Designing a nanobody against a DUF479 domain-containing protein from Ahniella

Let us begin with a glutamate. It sits on a loop of our target, a DUF479 domain-containing protein from Ahniella, and the starting nanobody surrounds it with hydrogen bonds. Every structure we look at, and every gain or loss in binding, comes from computation rather than experiment.

Here is the target: MNHLAHFWLADADPLHRLGVALGDFWRGSVPSEWPQPLREGLAWHRRVDSLTDSHTAVVEARNRFVPPYRRYAGILLDMWCDHALARGFGERTGLDLEQFSSTYLADLRMAMGQVENWMPWPDHFLKFVAWLERDAVLPAYAAPDTIERTLAGIGRRLQRDNPLHEAWPILADRASELDDLAWIVLQDLDRGHRPGRMT

And here is the starting nanobody: QVQLQESGGGLVQPGGSLRLSCAASGSTVSTYIMGWYRQPPGKQREWVATITVGGNTYYADSVKGRFAISRDNAKNTVYLQMNDLKPEDTAVYYCNAFRFGAFSWGQGTQVTVSS

The predicted pose of the binder on its target:
């Protein structure tokens, strides 16, 4: 799952939202001294990724990528999930994506203020939050150009020569399948795996 | 529907070279992701090389530096230049075209590297 999907699956508590946002940045075990919602948010982020990676439909969809793209299928599917979620957000959730994104970022800032005196912020996290705010990144995932630029950026940071900068056509050829996959996985995770949820 | 026919296989000594050709008909190779795969005796088919629509080339680690994929749009043909051949390169080599989530395969050409 990429950023928007993680934020959508998060509980509304500001500390939980912060914990979810930290999931790509925090290394190692979740500190026991953290407030419980913060701990649960980070653990939920990691559980969402684990459940996604083991989802039968996701495994099958990864296997249908061809080399050289197959090695990067996880990155490709995660990015497409945010693209599908952004494009279908209003219809599928009943919420406005820009409003949801604004509220999430405001809650992040509130929670960051609550913990700022003791939180050893992970490398790049503060820059990440500023980037989300400055560029309205989450709503922008609805645009193909944003997906293409993001994949190219990821590709430049990897050590291995890779085709991420030219992956858009591979995804676009499967758009209907990958949209359906994204919503199946999002619905499964929302129903039975969120903290405190009784199914 | 693209049809693919491989040629250029044969028997070669270790250290030798071969050039495989994949002639396409029914559609233009430049609109496909074109690849070479191989099936060694008793093993599963494995990826060897790819040339993308944009002309970028990618290789399996086992052949990198020894093999080169290329495309001639005027002849509607994809090539695999194989240099410094080793006994483990012995396989049936298949040309492949990928588009719209689906493969089209050639019939294969045998390459045998034997001292």
């Amino acid at each position: 799952m990429n950023h928007l999907a993680h934020f959508w699956l998060a509980d509304a508590d500001p500390l939980h939202r912060l914990g979810v946002a930290l999931g790509d940045f925090w290394r190692g075990s979740v500190p026991s001294e953290w407030p419980q919602p913060l701990r649960e948010g980070l653990a939920w982020h990691r559980r969402v990724d684990s459940l996604t990676d083991s989802h039968t439909a996701v495994v099958e969809a990864r296997n249908r990528f061809v080399p050289p793209y197959r090695r990067y299928a996880g990155i490709l599917l995660d990015m497409w999930c945010d693209h599908a979620l952004a494009r279908g957000f209003g219809e599928r959730t009943g919420l406005d994506l820009e409003q949801f994104s604004s509220t999430y970022l405001a809650d992040l800032r509130m929670a960051m203020g609550q913990v700022e005196n003791w939180m050893p912020w992970p490398d790049h996290f503060l820059k990440f939050v500023a980037w989300l705010e400055r560029d309205a990144v989450l709503p922008a995932y609805a645009a193909p150009d944003t997906i293409e630029r993001t994949l190219a950026g990821i590709g430049r940071r990897l050590q291995r020569d890779n085709p991420l900068h030219e992956a858009w056509p591979i995804l676009a050829d499967r758009a209907s399948e990958l949209d359906d996959l994204a919503w199946i996985v999002l619905q499964d995770l929302d129903r039975g795996h969120r903290p405190g949820r009784m199914t | 529907q693209v049809q693919l026919q491989e040629s250029g296989g044969g028997l070669v000594q270790p250290g030798g070279s071969l050039r495989l050709s994949c002639a396409a008909s029914g559609s233009t190779v430049s609109t496909y992701i074109m690849g070479w795969y191989r099936q060694p005796p008793g093993k599963q088919r494995e990826w060897v090389a790819t040339i993308t629509v944009g002309g970028n080339t990618y290789y399996a680690d086992s052949v990198k530096g020894r093999f080169a994929i290329s495309r001639d749009n005027a002849k509607n043909t994809v090539y695999l230049q194989m240099n410094d051949l080793k006994p483990e390169d012995t396989a049936v080599y298949y040309c492949n075209a990928f588009r719209f989530g689906a493969f089209s395969w050639g019939q294969g050409t045998q390459v045998t590297v034997s001292s």

Numbering runs sequentially along each chain, with no antibody scheme. Our glutamate is target E166, and its partners are T52, N56 and Y58 in the binder's CDR2. Nearby, the binder's framework W47 lies against target P67 and P68, while CDR3 reaches target V66, I170 and D173. Each design modifies the best one so far, which we call the baseline.

1. We start with F98Y and G101D in CDR3, and predicted affinity rises sharply. Binder Y98 covers target V66 and I170, as the phenylalanine did. The glycine only grazed target R64, whereas D101 forms a salt bridge with it and leans on R174, though it also comes near the like charge of E177. The new ion pair may help, but this comparison cannot divide the credit. Both changes enter the baseline.

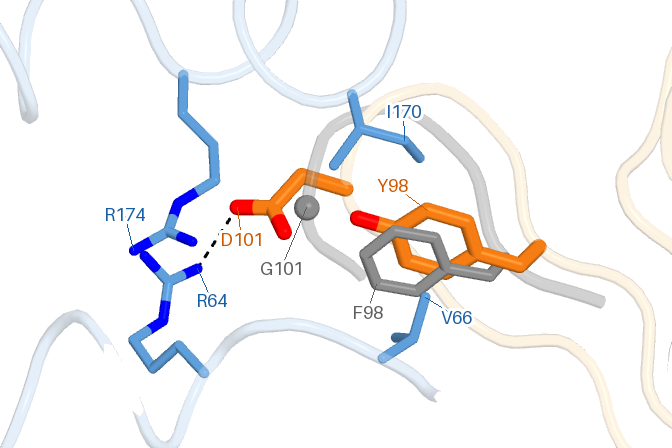
F98Y and G101D beside target R64, V66, I170 and R174, with old side chains in gray, new ones in orange and target residues in blue. These views use one predicted model apiece and draw its polar contacts as dashes; the discussion ignores those that don't recur across predictions.

2. Y58F in CDR2, with F103K in CDR3, ranks far worse. Without its hydroxyl, binder residue 58 still lies over target P68, N162 and P163 but loses its hydrogen bond to E166. K103 gives up the phenylalanine's contact with target V66 and finds no stable partner. Binder D101 also loses its salt bridge to R64. Either change could be responsible, and we keep neither.

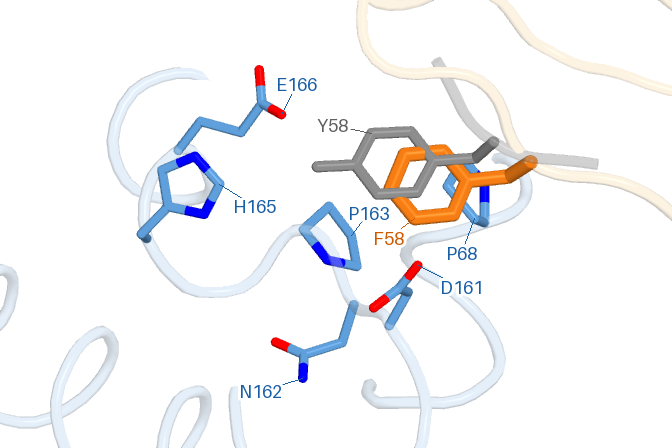
Y58F with target P68, D161, N162, P163, H165 and E166.

3. Y98F, on its own, is strongly disfavored by the calculation. Both rings touch target V66 and I170, so the contacts do not explain the gap. Still, only a hydroxyl has gone, which suggests that the tyrosine contributed to the gain in design 1. Y98 stays.

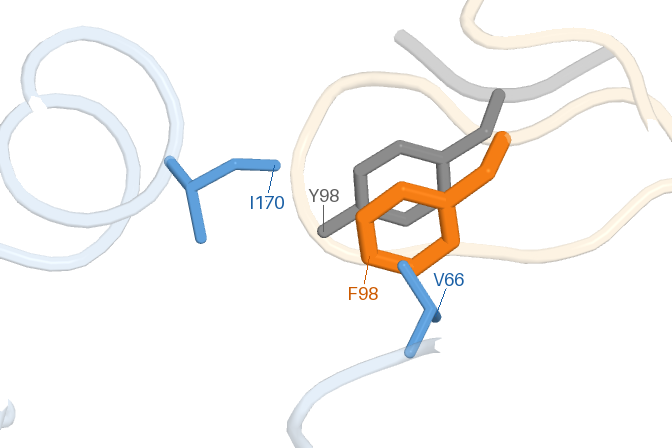
Y98F next to target V66 and I170.

4. With T50F and N56L, both in CDR2, the design is far inferior by the score. In the baseline, binder T50 rests against target P68 and N56 hydrogen-bonds to E166. The variant cannot be placed on the target with confidence, so we have no new contacts to read. A phenyl ring may crowd the proline, and leucine has no side-chain donor for the glutamate. We leave both behind.

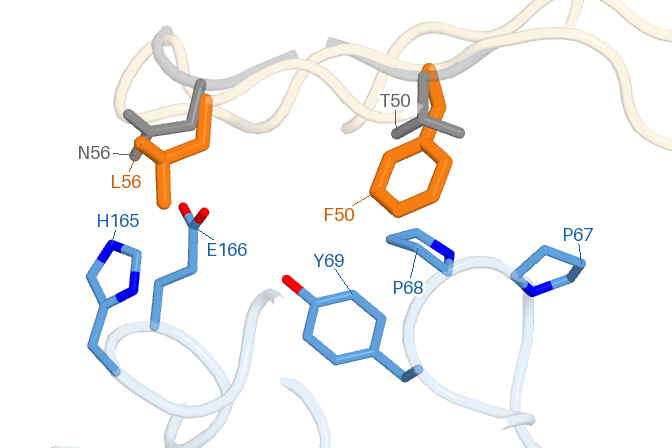
T50F and N56L laid onto the earlier design's pose, near target P67, P68, Y69, H165 and E166.

5. F100Y and D101Q, neighbors in CDR3, together rank better. Binder F100 had a backbone hydrogen bond to target D173, which Y100 only brushes. Q101 gives up the salt bridge to R64 and stays against R174. It now hydrogen-bonds to D173, with backbone atoms on both sides taking part, and the charge clash with E177 is gone. A neutral amide plausibly suits this mixture of acids and bases, although the tyrosine may contribute too. This is our new baseline.

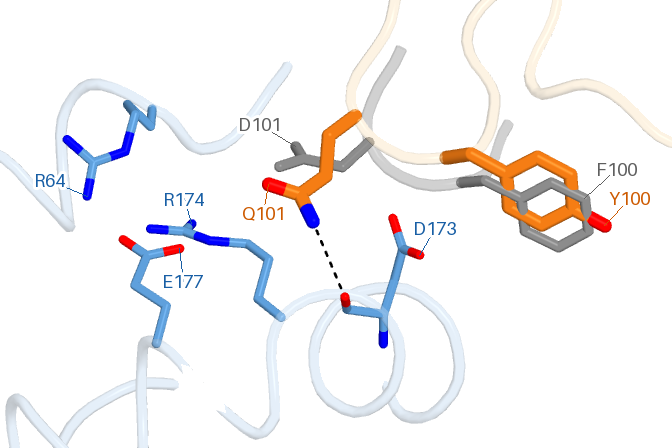
D101Q and F100Y among target R64, D173, R174 and E177.

6. The pair Y98N and Y100E is expected to hurt binding. Binder N98 hardly reaches target V66, where the tyrosine sat firmly. E100 moves against target D173 and gains a backbone hydrogen bond to it, while Q101 loses its own. Thinner cover over the valine could be the cost, as could placing one acid beside another. The baseline stands.

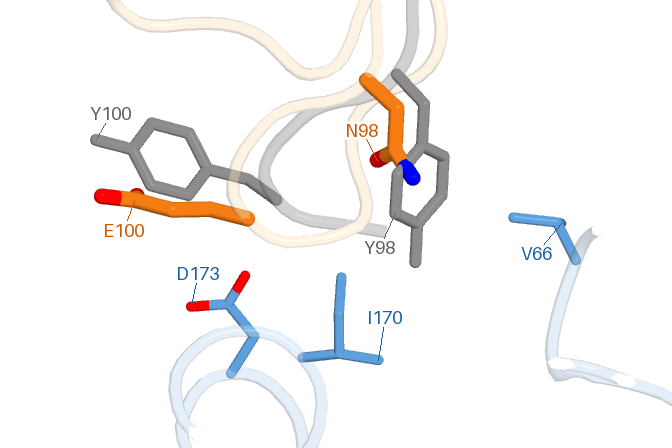
Y98N and Y100E with target V66, I170 and D173.

7. Back in CDR2, we try T52N with G54H, and predicted affinity falls. Binder N52 still hydrogen-bonds to target E166 and adds a bond to Y69, but it lacks the threonine's close fit against the glutamate. H54, like the glycine, only skims E166. A salt bridge from binder D61 to target R71 also disappears. The added hydrogen bond apparently does not make up for the rest, and we drop both changes.

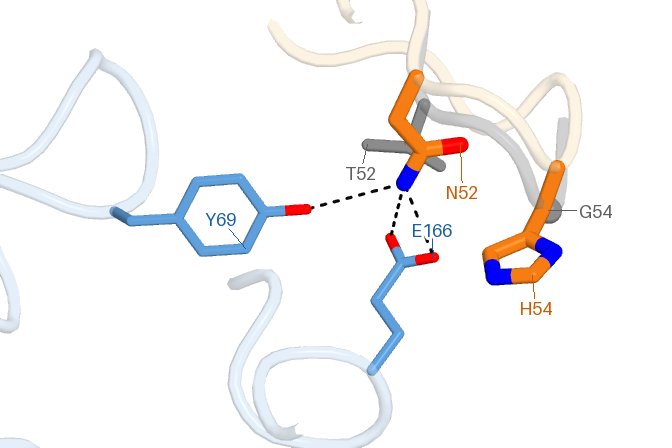
T52N and G54H beside target Y69 and E166.

8. G54S with Y98M ranks much worse. Binder S54 remains at the fringe of target E166. M98 keeps contact with target V66, but Q101 loses its backbone hydrogen bond to D173. Perhaps a flexible methionine supports CDR3 less well than a ring does, or perhaps CDR2 needs the backbone freedom of glycine. Neither change is retained.

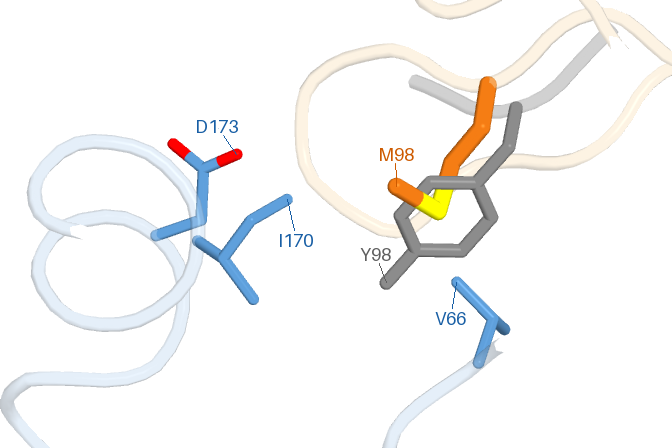
Y98M near target V66, I170 and D173.

9. G54Q and Y98N together are heavily disfavored by the calculation. Binder Q54 makes only glancing contact with target E166 and P169, and N98 this time does sit against V66. Binder Y100 settles against target D173 and R174, but Q101 loses its hydrogen bonds to D173 and D61 loses its bridge to R71. Those polar losses may outweigh the added packing. We keep G54 and Y98.

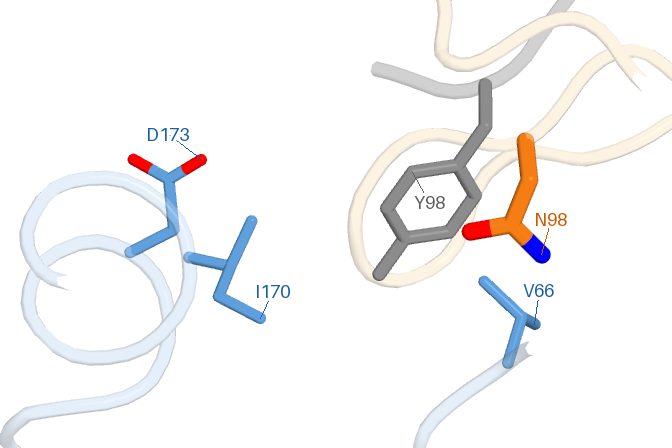
Y98N with target V66, I170 and D173.

10. For the single change Y58M, predicted affinity drops steeply. The binder's tyrosine spreads over target P68, N162, P163 and E166, hydrogen-bonding to the glutamate and to the N162 backbone. With methionine, the calculation finds no reliable binding geometry. We can infer that this patch favors a flat ring with a polar tip, so Y58 remains.

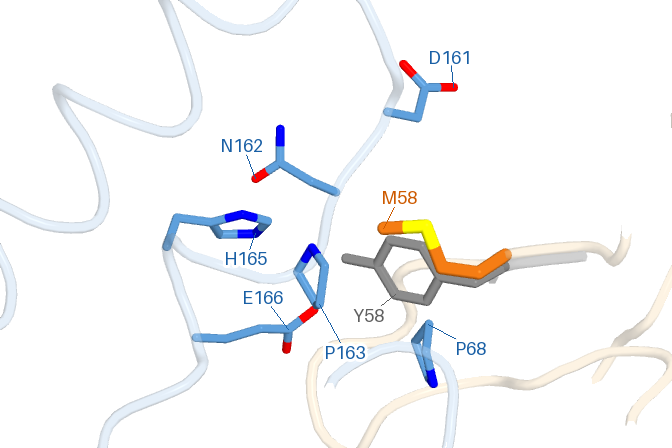
Y58M shown with target P68, D161, N162, P163, H165 and E166.

11. F103Y, in CDR3, is superior by the score. Either ring rests on target V66, and the only other difference is that binder Y58 fits less closely against E166. The contacts leave the gain unexplained. The hydroxyl may simply be more comfortable at a partly exposed edge. Y103 joins the baseline.

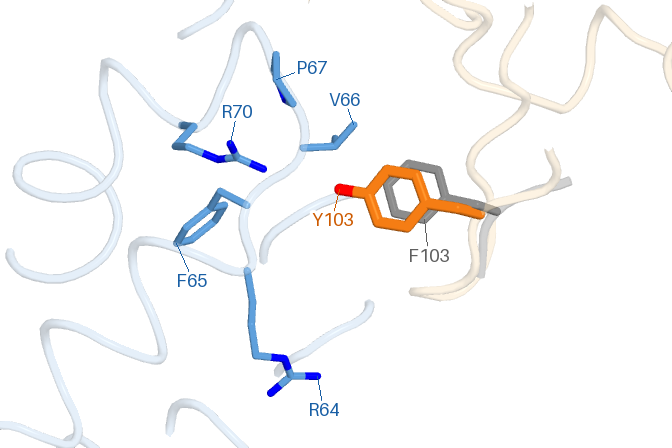
F103Y beside target R64, F65, V66, P67 and R70.

12. Y58D is expected to hurt binding badly. Binder D58 still touches target P68 and forms salt bridges with R71 and R160, but the tyrosine's contacts with N162, P163 and E166 are gone. The nanobody shifts, pulling its W47 off P68 and its I33 off I170. New ion pairs seem a poor exchange for the ring and its hydroxyl, and we stay with the tyrosine.

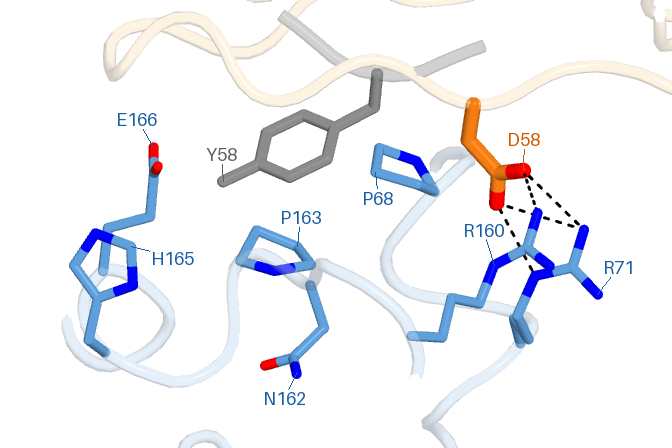
Y58D among target P68, R71, R160, N162, P163, H165 and E166.

13. Y98Q alone ranks far below the baseline. The binder's glutamine scarcely meets target V66, which the tyrosine covered. Since phenylalanine also fared poorly, neither a polar tip nor a ring appears to be enough by itself. We hold on to Y98.

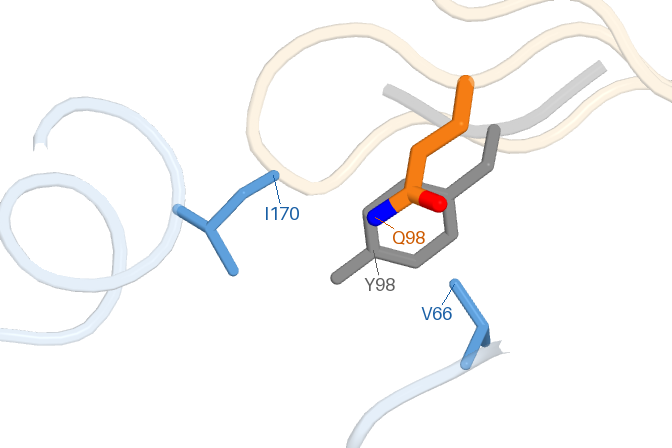
Y98Q next to target V66 and I170.

14. The combination of Y100H and Q101Y is inferior by the score. Binder H100 gains a backbone hydrogen bond to target D173, which the tyrosine only brushed. At 101, the tyrosine keeps the hydrogen bond that the baseline's glutamine makes to R64 and lies against R64 and R174, but the bonds to D173 are lost. Linking R64 and D173 may be what suits glutamine here, though the changes are not tested apart. Both are set aside.

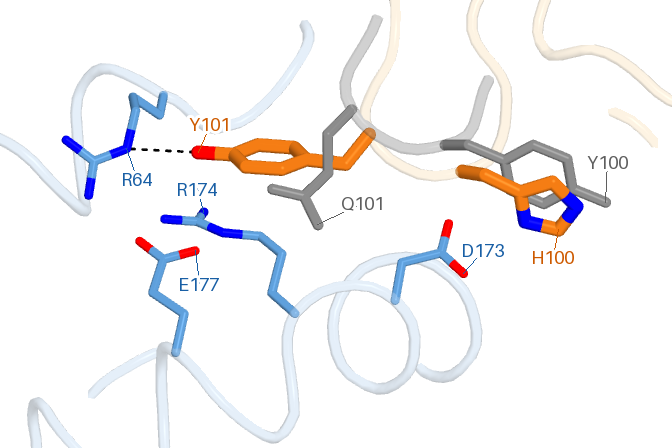
Q101Y and Y100H with target R64, D173, R174 and E177.

15. With T50W and Y98K, predicted affinity falls a long way. Binder T50 had hydrogen-bonded to the backbone of target P67 and nestled against P68, while Y98 covered V66. Now the nanobody is modelled in a different place, with W50 grazing target W8, R92 and D190, and K98 grazing D190. As in design 4, a large ring may not fit at 50, but the lysine could also be the cause. The baseline is unchanged.

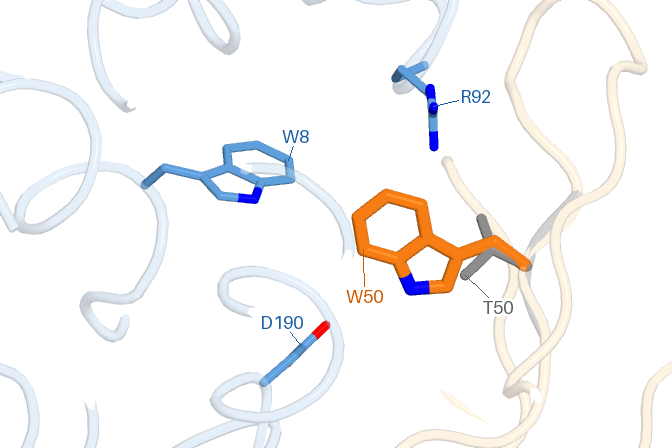
T50W near target W8, R92 and D190, with the old binder laid onto the new pose.

16. The calculation strongly disfavors Y98H. The binder's histidine still contacts target V66, and Y100 even gains packing against D173, so the contacts offer no clear reason. Histidine is both aromatic and polar, but it may lack the tyrosine's reach. Y98 is kept.

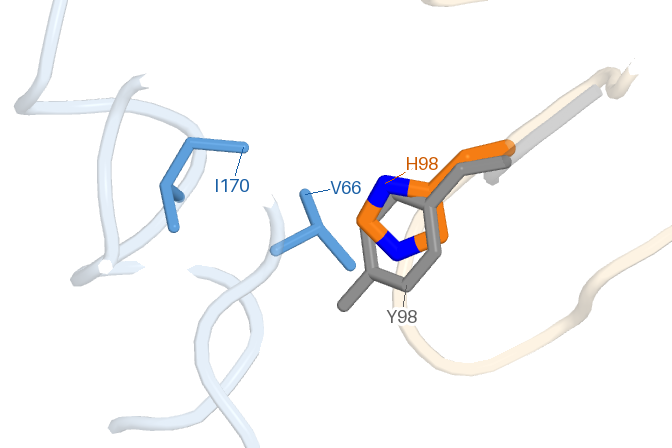
Y98H beside target V66 and I170.

17. T52S with Y100F ranks worse. Binder S52 preserves the hydrogen bond to target E166 but loses the threonine's snug contact, while Y58 moves closer to that glutamate. F100, like the tyrosine, makes little contact with target D173. The missing methyl at 52 or the missing hydroxyl at 100 could account for the result, and neither change is adopted.

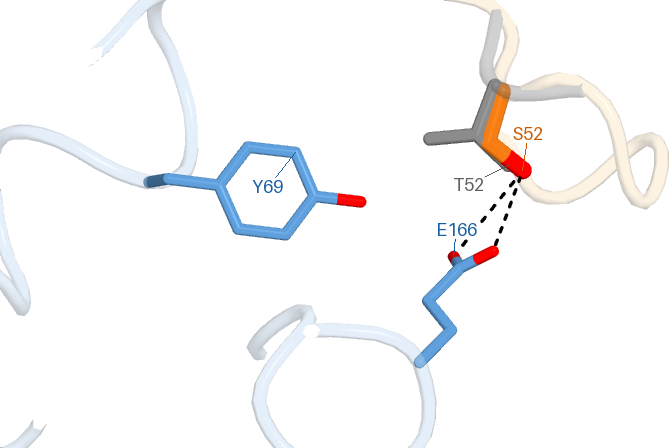
T52S near target Y69 and E166.

The best design overall is design 11, which differs from the start by F98Y, F100Y, G101Q and F103Y, all in CDR3. It ranks far above the starting nanobody, and its interface is predicted with confidence.

Its sequence is: QVQLQESGGGLVQPGGSLRLSCAASGSTVSTYIMGWYRQPPGKQREWVATITVGGNTYYADSVKGRFAISRDNAKNTVYLQMNDLKPEDTAVYYCNAYRYQAYSWGQGTQVTVSS

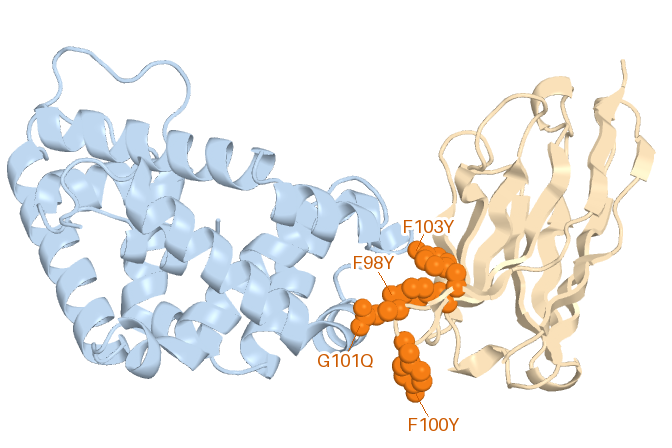
The whole final complex, with the target in pale blue, the binder in pale orange and side chains that differ from the start as orange spheres.

So what does this target want? Around target E166, the predictions favor hydrogen-bond donors that also fit closely: binder T52, N56 and Y58, with the ring of Y58 lying across P68, N162 and P163. Beside target P67 and P68, they favor a small threonine at binder position 50. Binder W47 on those prolines, I33 on I170 and D61 paired with R160 complete this side, although none of these three was varied.

Over target V66, the predictions favor tyrosine at binder positions 98 and 103, and single changes support both. Among target R64, D173 and R174, they favor a neutral glutamine at 101 accompanied by tyrosine at 100, a preference seen only through paired changes.

They argue most clearly against replacing Y58 or Y98, even when the replacement keeps a contact or adds salt bridges. Large rings at 50, lysine at 103 and side chains in place of G54 also look best avoided, though each was tried only alongside another change.